# Fitting a minibinder to cobalt-precorrin-8 methylmutase

How can one small protein satisfy a surface that is both oily and charged? This site on cobalt-precorrin-8 methylmutase from Methanocaldococcus jannaschii sets methionine, proline and valine near several arginines. A partner has to cover the nonpolar groups while leaving the charges in reach of water or an opposite charge.

Target sequence: MGAISKDGLNIANKSREIVRNKIKEVLGDRINEFNEKEMGIIERVVHATADPEYAKLLVFKNNPIEEGIKAIKEEKPIIVDVNMIKAGIRYNKVHCFINHPDVYEVAKKEGITRAVASMRLAKDLIDDGIVVIGNSPTALFEVIRLVKEENIKPKLIVGVPVGFVQASESKEALREVNVPSISTIGPKGGTPVAVAIINGIIAYAKNEKA

Starting binder, 85 residues: SELERASRRYQRIDRRYVRRKRAGTLSPALQAEYNEALAQLLQAAVALMSPDDDEQWLQAERLIALIARNDEAGYSAVVEEIKSN

Folding the sequences together gives this model.
């Protein structure tokens, strides 16, 4: 959310110094736990959401930024759970299967959600690609199942589903898997968080700075 | 413009969506129509952006966040900023 008025517009528009100061207030001494690239992703999420609490909530596991940069430079596919995320990603190989006809058939036949079916259909692309989940905890659980039970090896999972039902649990489960991942603690997350994270990584891959 | 058309379409669907949601009569079909209108609005906005200007993509990320909050004044302001790119 932008702030209610002028303050939200300042944070959202261009005030990197304000965003950085808000992050320092939230983190205190914990600011030293993050390297420059991690701070950049945190700043991008806080800029997009106008919510400095994300500085305390983002978790980076198994070298995810570097693995993501490498995957982007190798032109690996990105698989996302909803079309809003696909529309916001600064990359040309982005796939969203949520409305694919085969997904409707699989979901009906197997009695599963379309979100789950879309990840199942994307399995071969996930096995060497990047997965970005910003909406559906069941999609994230299905990706985790593919990793654990079908030996699928994503390069990176950005797992930031939002909500009070299963979202926290799915991200906790993600953090226990030995795959590069970025996630949020608790119920916060969502499509804006997902897009900010992956676009930050894409920006790094294009600039090679940090 | 395409962004203006997408914005007007979204606003019409949003009015129906809010009404049906408050009445407890929101259908899966209307939910899907709403989700598609949002994606189309964002697609129209990013079509005005330079693919190599990361600062403009920050505007898209803010637009997504304001939409997710249903902050109509906020995302309308960001749409106007994007139109000036």
């Amino acid at each position: 959310m932008g702030a209610i008025s002028k303050d939200g517009l300042n944070i959202a528009n261009k005030s990197r110094e304000i965003v950085r100061n808000k992050i320092k207030e939230v983190l205190g001494d914990r600011i030293n736990e993050f390297n420059e690239k991690e701070m950049g992703i945190i700043e991008r999420v806080v800029h997009a959401t106008a919510d400095p609490e994300y500085a305390k909530l983002l978790v980076f596991k198994n070298n995810p930024i570097e693995e993501g940069i490498k995957a982007i430079k190798e032109e690996k596919p990105i698989i996302v759970d909803v079309n809003m995320i696909k529309a916001g990603i600064r990359y040309n190989k982005v796939h969203c299967f949520i409305n694919h006809p085969d997904v409707y058939e699989v979901a009906k036949k197997e009695g599963i959600t379309r979100a789950v079916a879309s990840m199942r259909l994307a399995k071969d692309l996930i096995d060497d690609g990047i997965v970005v989940i910003g909406n559906s905890p069941t999609a994230l659980f299905e990706v985790i199942r593919l990793v654990k039970e079908e030996n699928i090896k994503p390069k990176l999972i950005v797992g930031v589903p939002v909500g009070f039902v299963q979202a926290s649990e799915s991200k906790e489960a993600l953090r226990e898997v030995n795959v590069p991942s970025i996630s949020t603690i608790g119920p916060k997350g969502g499509t804006p968080v997902a897009v900010a994270i992956i676009n930050g990584i894409i920006a790094y891959a294009k600039n090679e700075k940090a | 413009s395409e962004l203006e058309r997408a914005s007007r379409r979204y606003q019409r669907i949003d009015r129906r969506y809010v009404r049906r949601k408050r009445a407890g009569t929101l259908s899966p079909a209307l939910q899907a129509e709403y989700n598609e209108a949002l994606a189309q609005l964002l697609q129209a906005a990013v079509a005005l952006m330079s693919p190599d200007d990361d600062e403009q993509w920050l505007q898209a990320e803010r637009l997504i966040a304001l939409i997710a909050r249903n902050d109509e004044a906020g995302y309308s302001a960001v749409v106007e900023e994007i139109k000036s790119n």

All structures and binding outcomes here are computed predictions, and none is an experimental measurement. Each variant makes one replacement in the template, meaning the best binder so far, and is compared with it. Only a replacement that improves on the template is carried forward.

## The nonpolar middle of helix 3

Binder I64 lies against target M84, T191, P192 and V195. Which tag fits the I64L variant: better, worse or tie?

Prediction: Worse, by a wide margin. Leucine reaches the same residues, but the binder shifts, and its D54 and R69 lose their links to target R44 and T49. The cost may lie in that displacement more than in leucine's own packing.

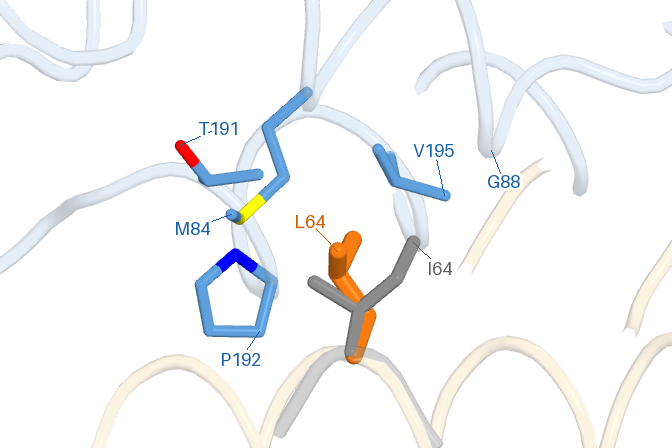
I64L beside target M84, G88, T191, P192 and V195, with the old side chain gray, the new one orange and target residues blue. Each close-up shows one of several predicted models, with close polar atoms joined by dashes; a bond that most other predictions lack is treated as absent in the text.

I64H brings an imidazole ring to the same largely nonpolar patch. Does binding survive intact?

Prediction: No, it weakens greatly. The binder can no longer be placed reliably. A plausible reason is that burying histidine's polar nitrogens is costly here.

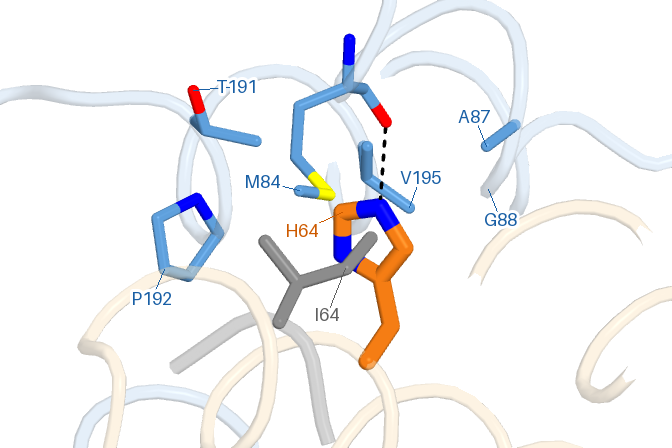
I64H with target M84, A87, G88, T191, P192 and V195.

## The acidic end of helix 3 and the face of helix 2

Binder E55 forms a salt bridge with target R16. In what direction, if any, would E55D move binding?

Prediction: No direction; it stays about level. Aspartate keeps the bridge, probably because the long, flexible arginine can accommodate a shorter partner.

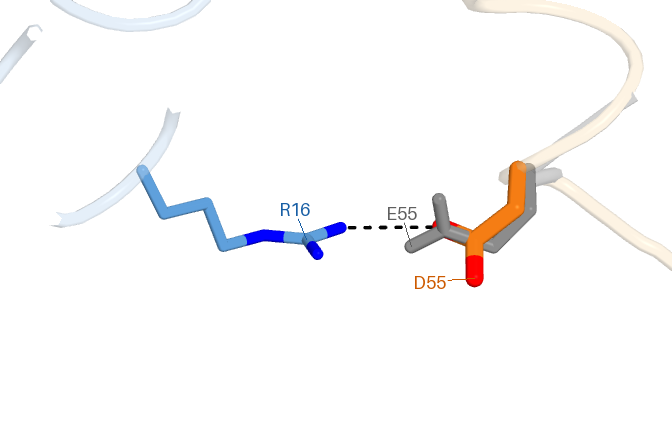
E55D with target R16.

Binder A39, in helix 2, rests on target N83. Which way does affinity move with A39G?

Prediction: Downward. Glycine loses that contact and only grazes target M84. Removing the methyl group likely costs both packing and helix stability.

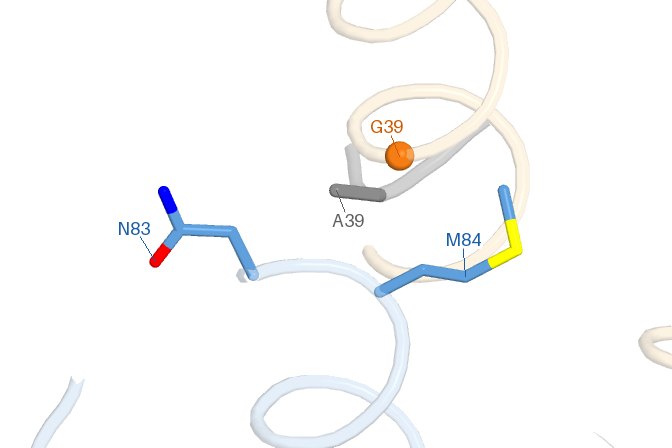
A39G with target N83 and M84.

Binder D54 makes salt bridges with target R44 and R90. Is the D54W variant better, worse or a tie?

Prediction: Far worse. No dependable bound arrangement emerges. A bulky, neutral indole cannot replace the salt bridges, which suggests that they help position the binder.

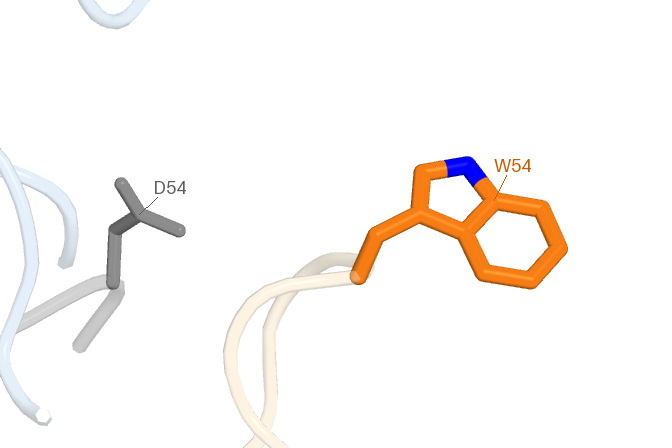
D54W, with the old binder laid onto the new pose and no target residue near enough to draw.

## The packing faces of helices 2 and 3

Binder L58 leans against target R44 and H47. Does binding survive L58M intact?

Prediction: Yes, and it improves. Methionine keeps both contacts and also reaches target R16. Its flexible, unbranched chain may fit better along the arginines' hydrocarbon stems. L58M joins the template.

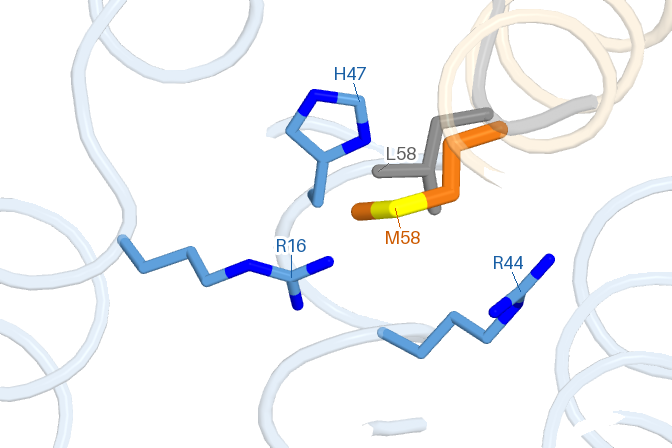
L58M with target R16, R44 and H47.

In this template, binder L38 in helix 2 only brushes target M84. In what direction, if any, would L38A move binding?

Prediction: Upward. Alanine also just skims target M84, and binder I64 loses its contact with that residue, so the contacts do not explain the gain. The template now carries L38A+L58M.

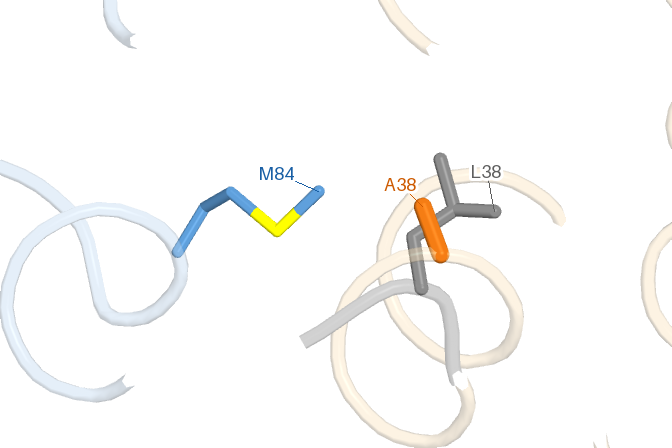
L38A with target M84.

Binder V46, farther along helix 2, makes only glancing contact with target A87. Which direction does affinity take with V46M?

Prediction: Downward. Methionine skirts target A87 and G88 without settling on either, while binder E61 trades packing against target V195 for N199. The longer chain seems to add bulk without a useful fit.

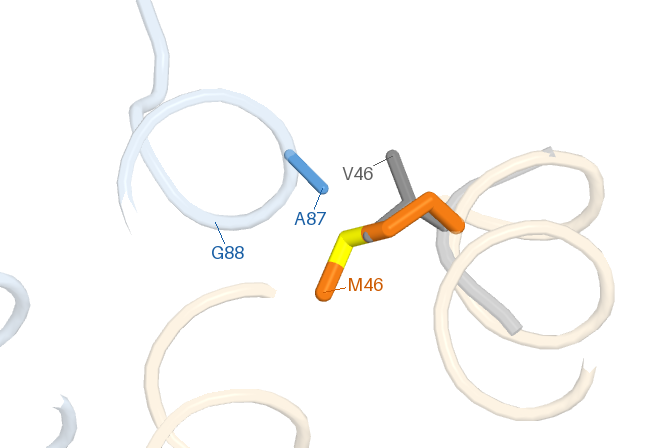
V46M with target A87 and G88.

## The loop and the entry to helix 3

Binder P51, in the loop before helix 3, hydrogen-bonds through its backbone to target R90. Which tag suits P51M: better, worse or tie?

Prediction: Much worse. Methionine finds no lasting contact. Binder D52 engages target R90 instead, but binder L42 leaves target M84 and A87, and the bridge to target R16 breaks. A long nonpolar side chain may rearrange the loop and disturb both adjoining helices.

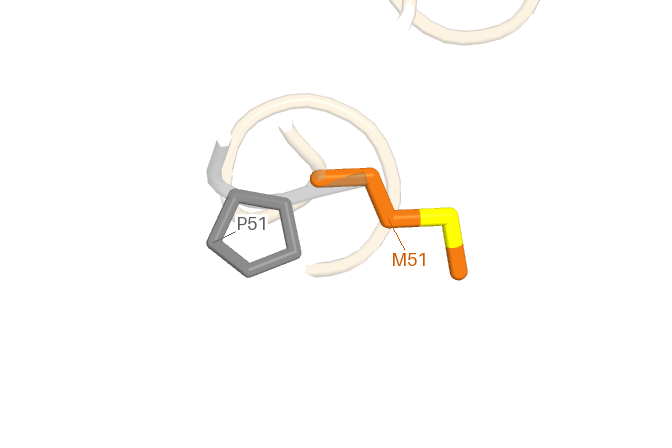
P51M, with the old binder laid onto the new pose and no target residue near enough to draw.

Binder D54 still bridges target R44 and R90, though it also lies near the like charge of target E208. Does binding survive D54W in this template?

Prediction: No, it weakens sharply. Again the binder has no trustworthy placement. Any relief from repulsion appears small beside the loss of the salt bridges.

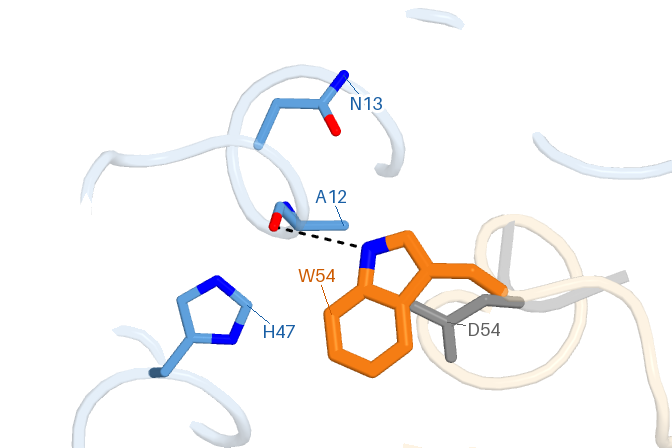
D54W, with the old binder laid onto the new pose, near target A12, N13 and H47.

## The patch around target P192

Binder I64 now contacts target T191, P192 and V195. In what direction, if any, would I64L move binding here?

Prediction: It stays about where it is. Leucine keeps those contacts and adds target M84. The same replacement is very costly in the starting binder, where the pose shifts, so its effect seems to depend on the surrounding sequence. The template keeps isoleucine.

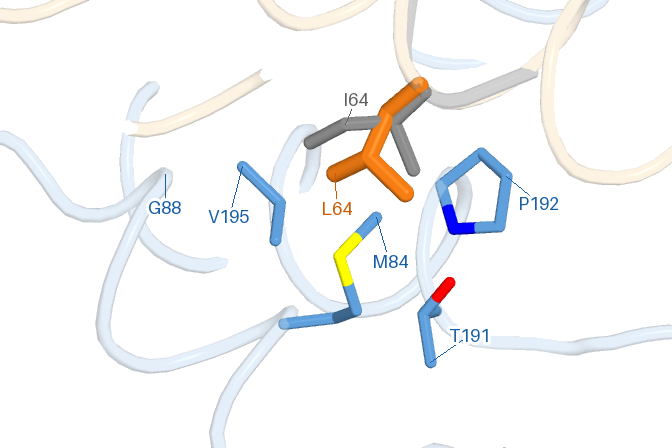
I64L with target M84, G88, T191, P192 and V195.

Binder A68, one helical turn onward, has no consistent target contact in this template. Which way does affinity move with A68F?

Prediction: Essentially nowhere. The ring lies against target V162, G190, T191 and P192, while binder E61 slips off target V195. There appears to be room for an aromatic group, but added contact need not bring a net gain.

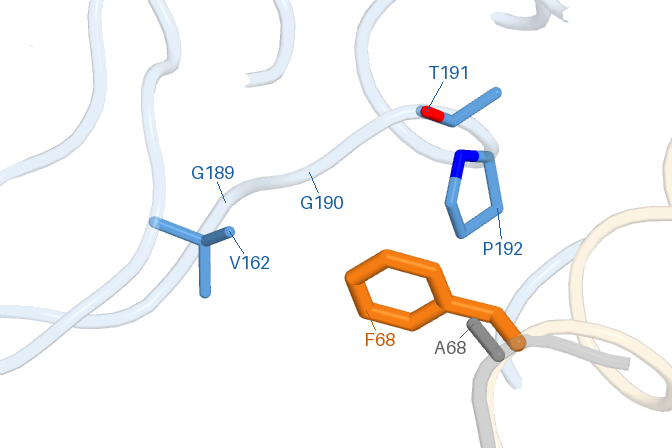
A68F with target V162, G189, G190, T191 and P192.

## Beside target R90 and R16

P51D puts an acid at the loop position whose backbone bonds to target R90. Is this variant better, worse or a tie?

Prediction: Tie. Aspartate preserves the backbone hydrogen bond. Set beside P51M, this suggests that proline is dispensable as long as the loop still presents its backbone to the arginine.

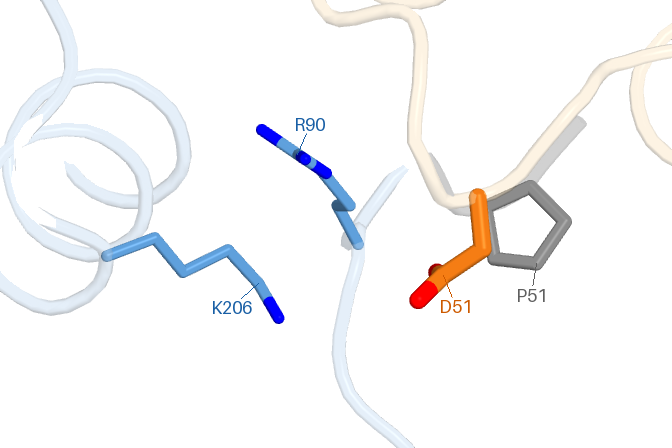
P51D with target R90 and K206.

E55Y removes the binder charge that pairs with target R16. Does binding survive intact?

Prediction: Yes, essentially intact. Tyrosine gives up the bridge and rests on target A12. Either the new packing compensates, or this salt bridge contributes little.

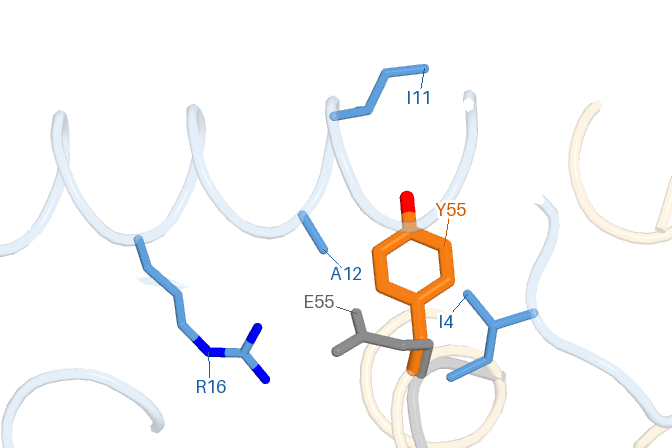
E55Y with target I4, I11, A12 and R16.

## The surface spanning target M84, R44 and R90

Binder L42, in helix 2, covers target M84 and A87. In what direction, if any, would L42M move binding?

Prediction: No clear direction. Methionine holds target M84 but loses A87, while the binder's loop gains contacts near the target's N terminus. These changes may offset each other.

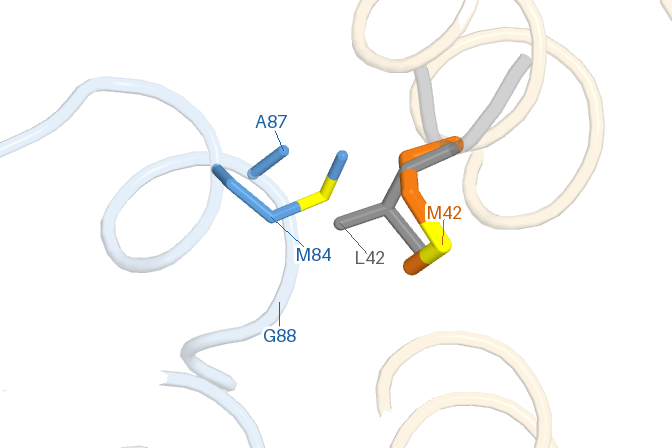
L42M with target M84, A87 and G88.

Binder E61, in helix 3, bridges to target R44, hydrogen-bonds to target N199 and lies against target V195 and A196. Which way does affinity move with E61R?

Prediction: Nowhere to speak of. Arginine sits near the like charge of target R44, but hydrogen-bonds to target H47 and packs against it and A48. The binder shifts, losing other salt bridges while its E36 bonds to target N83 and N99. The tie may reflect a different, comparably favorable arrangement.

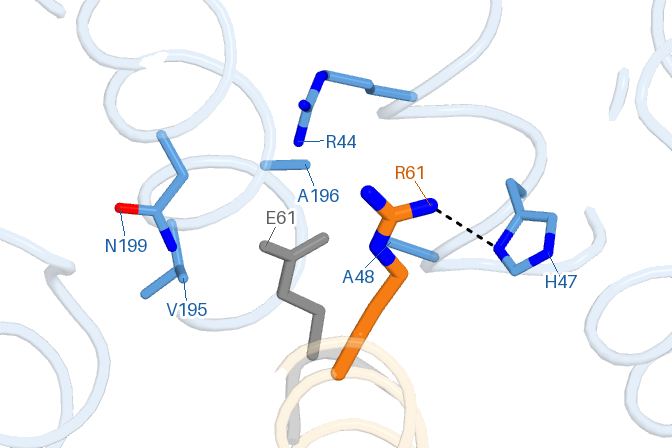
E61R with target R44, H47, A48, V195, A196 and N199.

Binder I67, in helix 3, presses against target M84. Which tag belongs on I67W: better, worse or tie?

Prediction: Far worse. Tryptophan still meets target M84, but binder L42 loses target A87, and binder P51 and D54 lose their bonds to target R90. The large ring probably pushes the binder out of register.

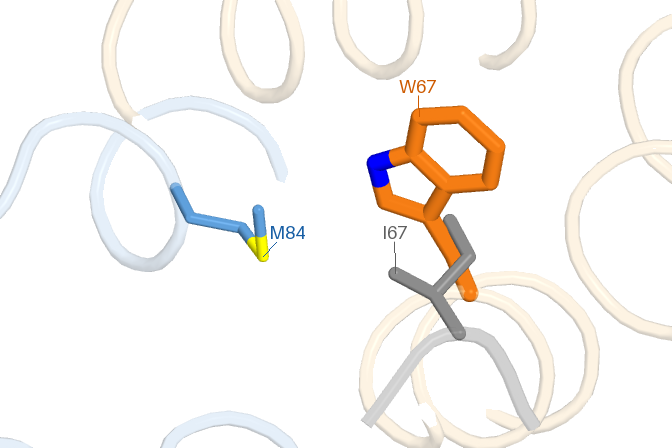
I67W with target M84.

L42V shortens the binder side chain that covers target M84 and A87. Does binding come through intact?

Prediction: Yes, and it improves. Valine keeps both contacts, while binder A39, I64 and A68 regain target N83, M84 and P192, respectively. The smaller residue may let both helices sit closer to the target. L42V joins the template.

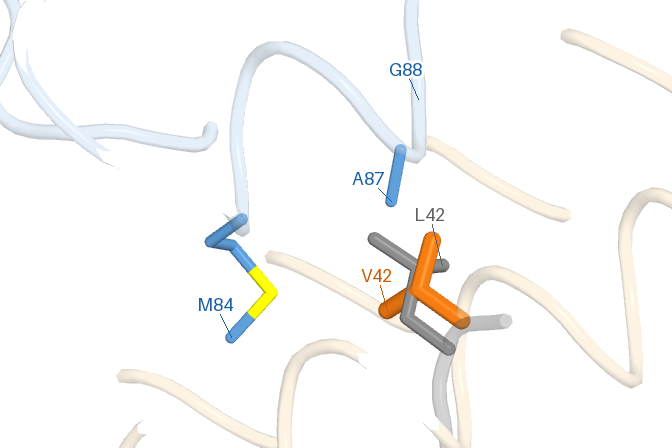
L42V with target M84, A87 and G88.

Binder W57, early in helix 3, spreads across target G88, I89 and R90. In what direction, if any, would W57I move binding?

Prediction: It stays roughly put. Isoleucine retains only target R90 from that set, which suggests that the ring's wider coverage is not essential. The template keeps tryptophan.

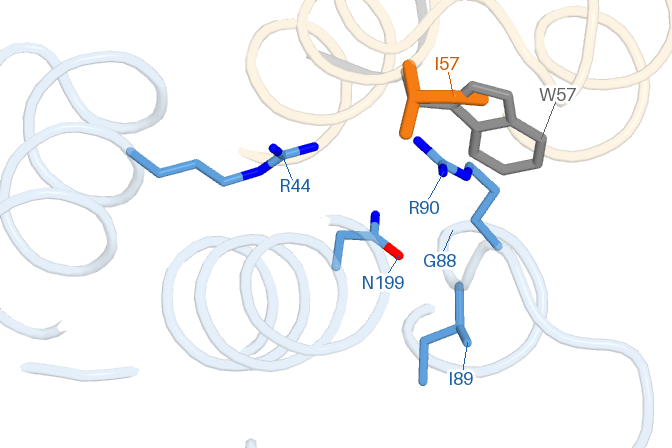
W57I with target R44, G88, I89, R90 and N199.

## The whole interface

The best design is L38A+L42V+L58M. It is predicted to bind far better than the starting binder, and its interface is modelled with confidence.

Final sequence: SELERASRRYQRIDRRYVRRKRAGTLSPALQAEYNEAAAQLVQAAVALMSPDDDEQWMQAERLIALIARNDEAGYSAVVEEIKSN

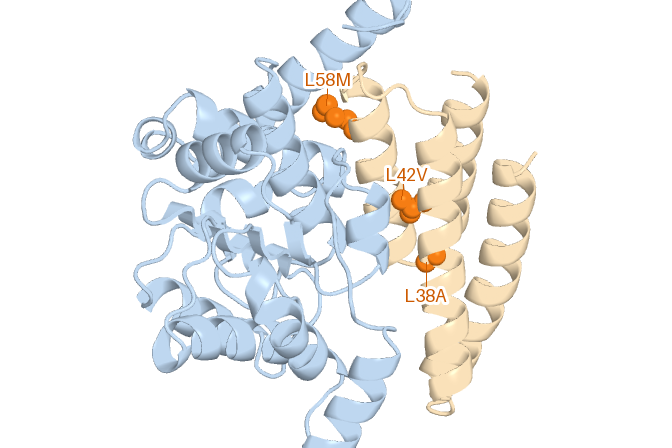
The final complex, with the target pale blue, the binder pale orange and the side chains changed by L38A+L42V+L58M as orange spheres.

The predictions favor a binder whose helix 3 carries most of the interface, with an acid at position 54 to meet target R44 and R90, and aliphatic side chains at 64 and 67 to cover the patch around target M84 and P192. Isoleucine serves at both, while leucine at 64 depends on context. Flexible methionine is preferred to leucine at binder position 58, beside target R44 and H47.

On helix 2 they favor compact side chains: alanine at 38 and 39, and valine at 42 and 46. The loop should offer its backbone to target R90, as proline or aspartate at 51 allows. Binder positions 55, 57, 61 and 68 tolerate the replacements tried without gaining from them, although reversing the charge at 61 changes the pose.

In the binder, the predictions argue against tryptophan at 54 or 67, histidine at 64, methionine at 46 or 51, and glycine at 39.